User: The target is a TIGR02391 family protein from Pseudomonadota, possibly one domain of it: MFEATKGIAERIRNLSGLTADGGELITKAFLGQSPVLAIGSLTTDSEKSEQKGLANLLIGLFGAVRNPLAHTPKAVWHITEQDALDILTLISLLHRKIDHVRTIT

The starting design is an 80-residue minibinder: SKKMEEYFKKAKEEVKRIVGDRLGFLPRLFEIMFEALYEYYKKILEKDSSEEARREVEENAKAFARAFYKALEELLKLLA

This is the structural model for those sequences.
């Protein structure tokens, strides 16, 4: 279980005011007709695509770390030190994307 | 549908081609994250199997793959 993903989820809860977790948290915060969080104004196709992309990356990440054995063959989720560094690099990038997220009123 | 699985099979091969050996775990991470995403949406479709819901899931799956490609490009720039 990667502790770094807990930091992302907590940031999103704080920004959104939601109390959900996992994929439900992300879906409620970023997706649907009335998202609570936004990248930019959500008026252009590029902004809408970027929002959907970020949301689905987070859904996948949270699922992967929460239930690794449920989604991969048993014992496949063995990571080396280098594997962990690669994952942390992606997580760092996601944190930087969240820096540009704002709460919709 | 088998169309979404076929799409993600092609997307996994594209991830492997993009990274080569530089970010060696990321193609496997793509696989793991995609499988988790697919299971999440399968559970949602069990409760709402409308054509609109299926189409929305397909669009979200495509958004995942495109976002992963973009993230790979950004990470490779940081390593350059």

Where does it sit?

Model: Binder helices 2 and 3 lie across a mostly helical site. At its center are target L57, G60, L61, I87 and L90, with polar N56 alongside and charged K52, D83, D86, R96 and K97 around the edge. All structures and binding effects here are computed from a model of the interface, not measured. Mutations always refer to the binder, and the baseline is the best design so far.

User: The first candidate has R28K and I32M. R28 has no steady contact, while I32 packs against target A64 and T72. Would it be preferred over the starting design?

Model: No, neither is predicted to bind better. K28 stays free, and M32 shifts to target W77, apparently trading one hydrophobic contact for another. The baseline stands.

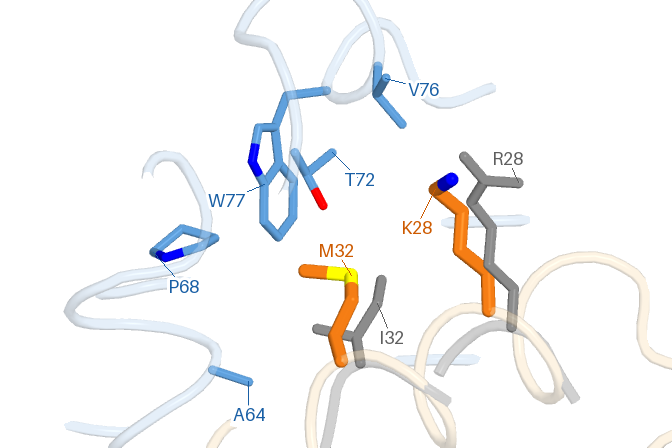
I32M and R28K near target A64, T72 and W77, with old side chains gray, new ones orange and target residues blue. Here and below, any dashes link polar atoms that lie close in one sampled model; the discussion ignores those that don't recur across predictions.

User: Take G24Y, E39S, E74D and L78Y. G24 grazes target D86, E39 is free, E74 meets target L93 and forms a salt bridge with K97, and L78 brushes target R96. Is affinity enhanced?

Model: No, predicted affinity is comparable, so none is kept. None of the new residues holds a steady contact. The shorter D74 loses the salt bridge, which suggests that this edge pairing is dispensable here.

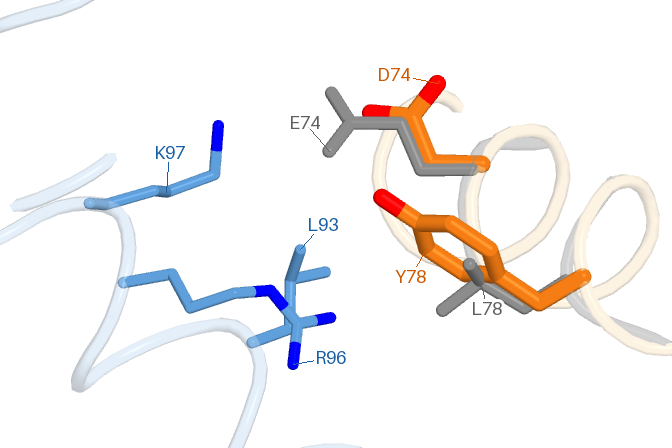
E74D and L78Y beside target L93, R96 and K97.

User: Loop residue L23 lightly touches target D86, and Y41 on helix 2 hydrogen-bonds to target N56. Do L23N and Y41T hurt binding?

Model: Yes, predicted binding falls sharply. Neither replacement keeps its contact. Threonine has a hydroxyl too, but is probably too short to reach N56. The loop change may also contribute.

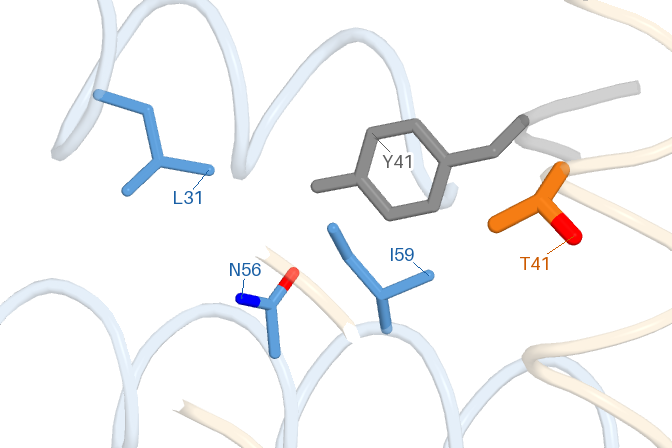
Y41T with target L31, N56 and I59.

User: F8, on helix 1, makes no steady contact. Y40 packs against target G23 and I59 and hydrogen-bonds to T27 and the G23 backbone. Would F8L with Y40F help or hurt?

Model: They are predicted to help, and this becomes the baseline. F40 keeps the packing without the hydrogen bonds, and L8 stays off the target. Perhaps the hydroxyl does not repay the cost of shedding water, though F8L could instead act through the binder's fold.

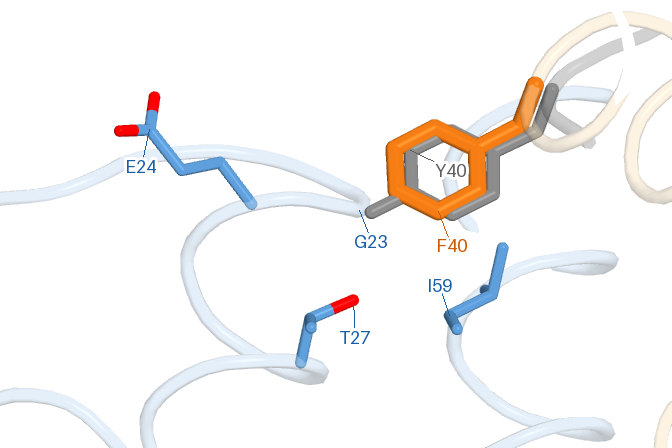
Y40F with target G23, E24, T27 and I59.

User: Consider R22Y, L23H, E59Y and F64Q. R22 is free, L23 and E59 graze target D86 and K52 respectively, and F64 rests on target N56 and L57. Would this be preferred?

Model: No, the baseline is predicted to bind far better. The candidate finds no reliable placement, so its contacts are unknown. Putting polar glutamine against central L57 is a plausible cause, but L23 also changes again.

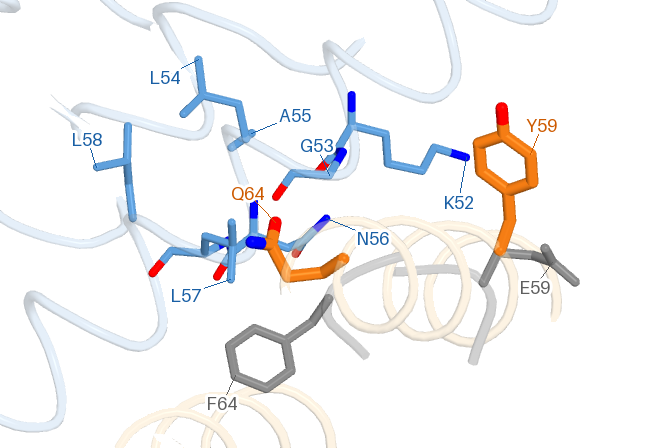
F64Q and E59Y overlaid on the baseline pose, near target K52, N56 and L57.

User: F40 covers target G23 and I59, and Y41 bonds to target N56. Do F40L and Y41V enhance affinity?

Model: No, predicted affinity is greatly diminished, and the docking is uncertain. Two neighboring rings give way to smaller side chains, likely weakening this end of helix 2, and valine cannot supply the hydrogen bond.

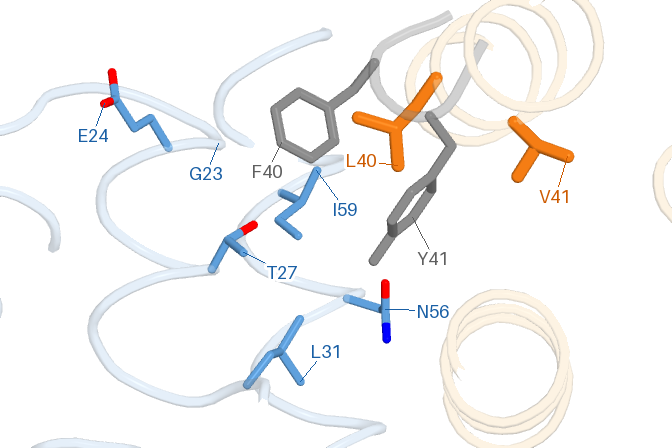
F40L and Y41V superimposed on the baseline pose, with target G23, N56 and I59.

User: L23 skims target D86, and F25, at the start of helix 2, packs against target I79, D83 and I87. Do L23Q and F25L hurt?

Model: Yes, badly, by prediction. Q23 has no steady contact, L25 keeps D83 and I87 but misses I79, and binder F68 loses target L90. The ring may help seat the helix. However, all three polar replacements of L23 accompany large losses, so that leucine may matter more than its light contact suggests.

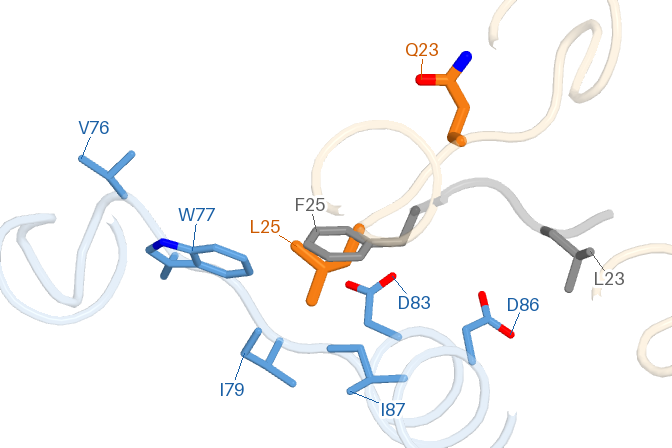
F25L and L23Q near target I79, D83, D86 and I87.

User: What about G24Q, M33L, E39R and Y41V? G24 brushes target D86, M33 lies on target L57, G60 and L61, E39 is free, and Y41 bonds to target N56. Help or hurt?

Model: They are predicted to hurt greatly, leaving no trustworthy binding pose. Branched leucine may fit the center less well than flexible methionine, but losing Y41 again could be enough.

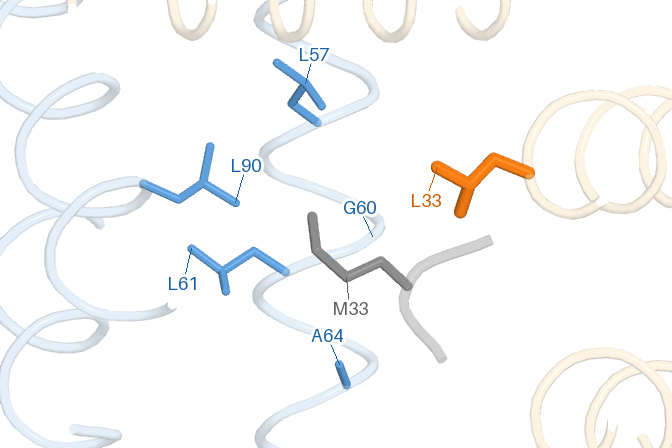
M33L placed on the baseline pose, with target L57, G60 and L61.

User: I32 now contacts target A64, and F40 target G23 and I59. Would I32T with F40I be preferred?

Model: No, the prediction strongly favors the baseline. T32 still meets A64, but I40 only grazes I59. Elsewhere, binder L37 and K70 gain contacts while L26 and F68 lose some. As with leucine at 40, a flat ring seems hard to replace over a glycine, although I32T may share responsibility.

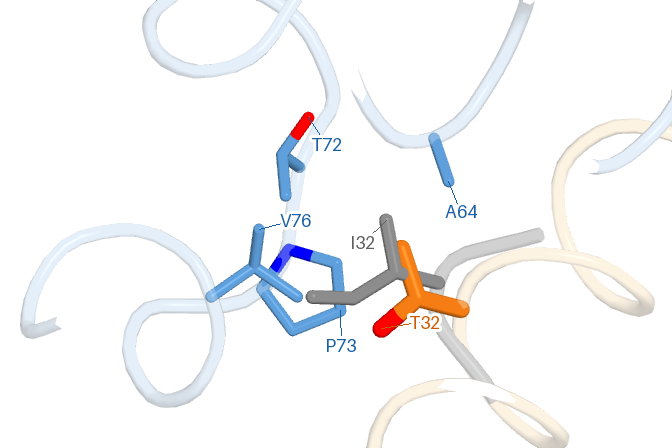
I32T with target A64, T72 and V76.

User: Next are G24P, I32M, A36G and L78E. G24 grazes target D86, I32 sits on target A64, A36 on target G63 and A64, and L78 has no steady contact in this baseline. Is affinity enhanced?

Model: Yes, predicted affinity rises, and all four carry into the new baseline. E78 forms a salt bridge with target R96. P24 still grazes D86, M32 brushes A64 and V76, and G36 lightly meets G60, G63 and A64. Binder M33 gains target L90, and L37 gains target G60. Removing the methyl at 36 may let the helices sit closer, and proline may stiffen the loop, but no mutation is isolated.

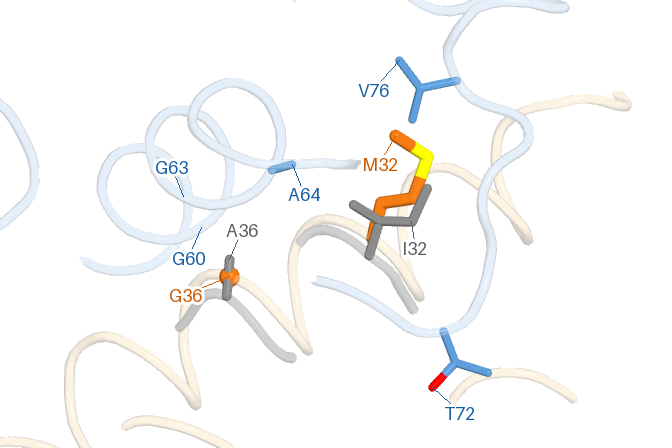
A36G and I32M facing target G60, G63, A64 and V76.

User: L37 packs against target N56, I59 and G60, and E74 pairs with target K97. Do L37F and E74S hurt?

Model: Yes, binding is predicted to weaken. F37 retains only N56 and S74 has no partner, though binder Y41 picks up target I59. Since an earlier candidate loses the K97 bridge without evident cost, a poorly fitting ring at 37 is the likelier cause.

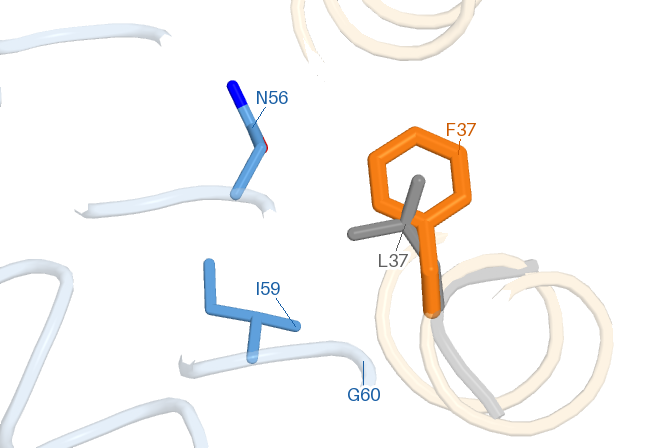
L37F against target N56, I59 and G60.

User: L26 rests on target D86, and M33 on target L57, G60, L61 and L90. Would L26A and M33F help or hurt?

Model: The prediction is that they hurt. A26 loses contact, and F33 no longer meets L57. Binder L23 and the F25 backbone also let go of target D86, and L37 leaves target G60. A rigid ring in the center and less bulk at 26 could each unseat helix 2.

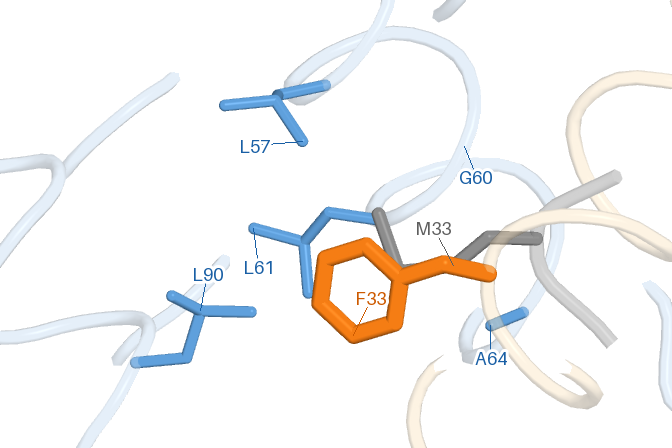
M33F among target L57, G60, L61 and L90.

User: Take L26Q, L37F, F64L and A71T. L26 contacts target D86, L37 target N56, I59 and G60, and F64 target N56 and L57, while A71 skims target L90 and L93. Would this be preferred?

Model: No, the baseline is expected to bind much better. Q26 only brushes D86, F37 again keeps just N56, L64 retains both partners, and T71 packs against L93. Binder R28 gains a salt bridge with target D83, but L23 and F25 lose contacts. The start of helix 2 seems to shift, with no single cause identifiable.

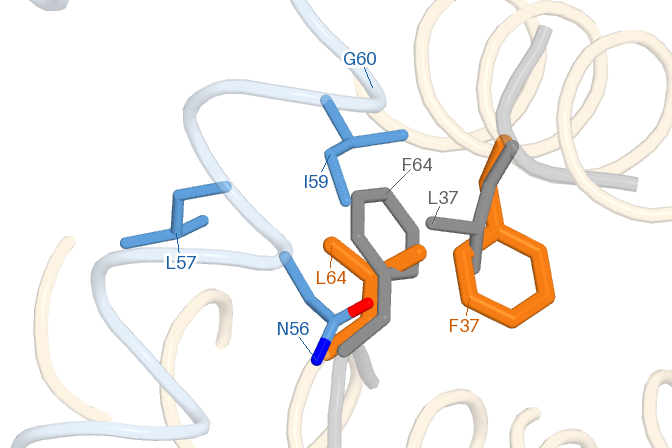
L37F and F64L with target N56, L57, I59 and G60.

User: P24 grazes target D86, and A71, on helix 3, lightly touches target L90 and L93. Do P24G and A71L enhance affinity?

Model: No, predicted affinity is diminished, even though L71 packs against target L57, L90, L93 and L94. G24 now grazes target D83, the binder F25 backbone bond moves from D86 to D83, and L23 loses D86. The extra bulk may wedge the binder out of position, or glycine may loosen the loop.

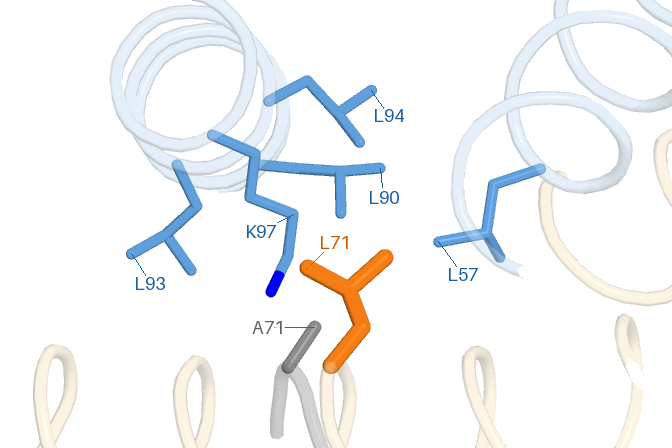
A71L among target L57, L90, L93 and L94.

User: How about P24V, E39S, F40W and F68L? P24 brushes target D86, E39 is free, F40 covers target G23 and I59, and F68 meets target L57 and L90. Do they hurt?

Model: Yes, modelled binding is weaker. V24 still brushes D86, S39 stays free, and W40 adds target E24, but L68 loses L90. Thinner central packing or the loss of proline may outweigh the added contact, or tryptophan may simply be too large.

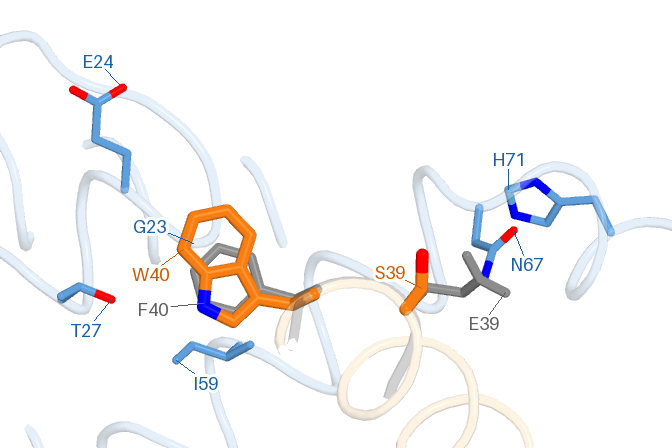
F40W and E39S near target G23, E24, I59 and H71.

User: M32 skims target A64 and V76, and M33 spans target L57, G60, L61 and L90. Would M32V and M33T help or hurt?

Model: They are predicted to hurt severely. V32 packs against A64, but T33 keeps only G60 and L61. Short, polar threonine probably leaves the hydrophobic center underfilled, and both new residues branch near the backbone, which helices disfavor.

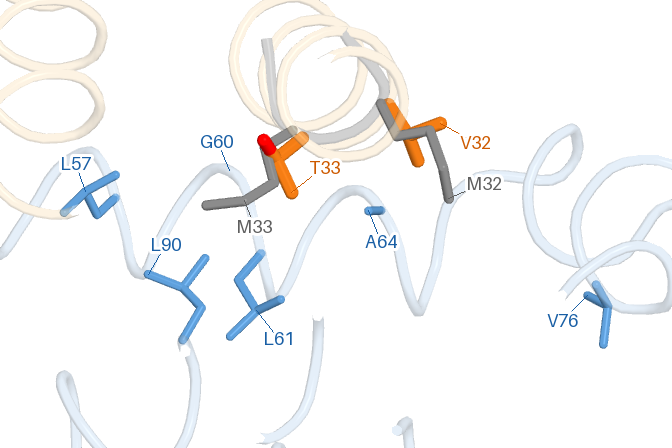
M33T and M32V with target L57, G60, L61, A64 and L90.

User: Which design comes out best, and what does this target want?

Model: The best carries F8L, G24P, I32M, A36G, Y40F and L78E, and is predicted to bind far better than the start, with a confidently modelled interface: SKKMEEYLKKAKEEVKRIVGDRLPFLPRLFEMMFEGLYEFYKKILEKDSSEEARREVEENAKAFARAFYKALEELLKELA

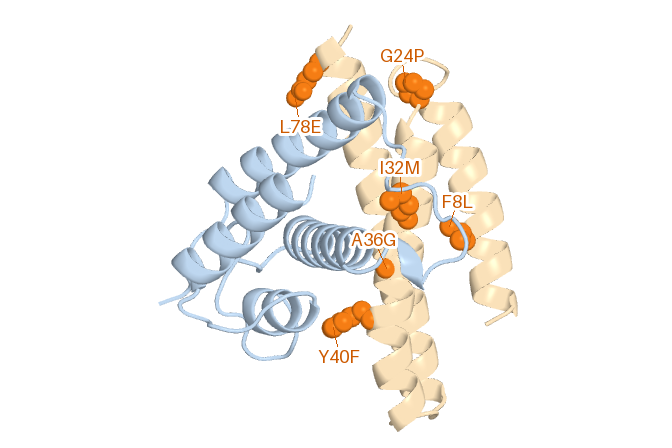
The final complex, with the target pale blue, the binder pale orange and side chains that differ from the start as orange spheres.

The predictions favor a closely fitted hydrophobic center: flexible M33 across target L57, G60, L61 and L90, leucine at 37, and aromatic F64 and F68 on target L57, with little bulk at binder 36 and 71. At one end of helix 2, they favor F40 over target G23 and I59, and Y41 reaching target N56. At the other, they favor hydrophobic L23, F25 and L26 around target D86, with proline at 24.

Binder E59, E74 and E78 pair with target K52, K97 and R96 at the edge, though the K97 bridge looks optional. Most mutations come in groups, so individual preferences remain inferences. The changes to avoid appear to be polar residues at binder 23, 33 or 64, shorter side chains at 40 or 41, and rings at 33 or 37.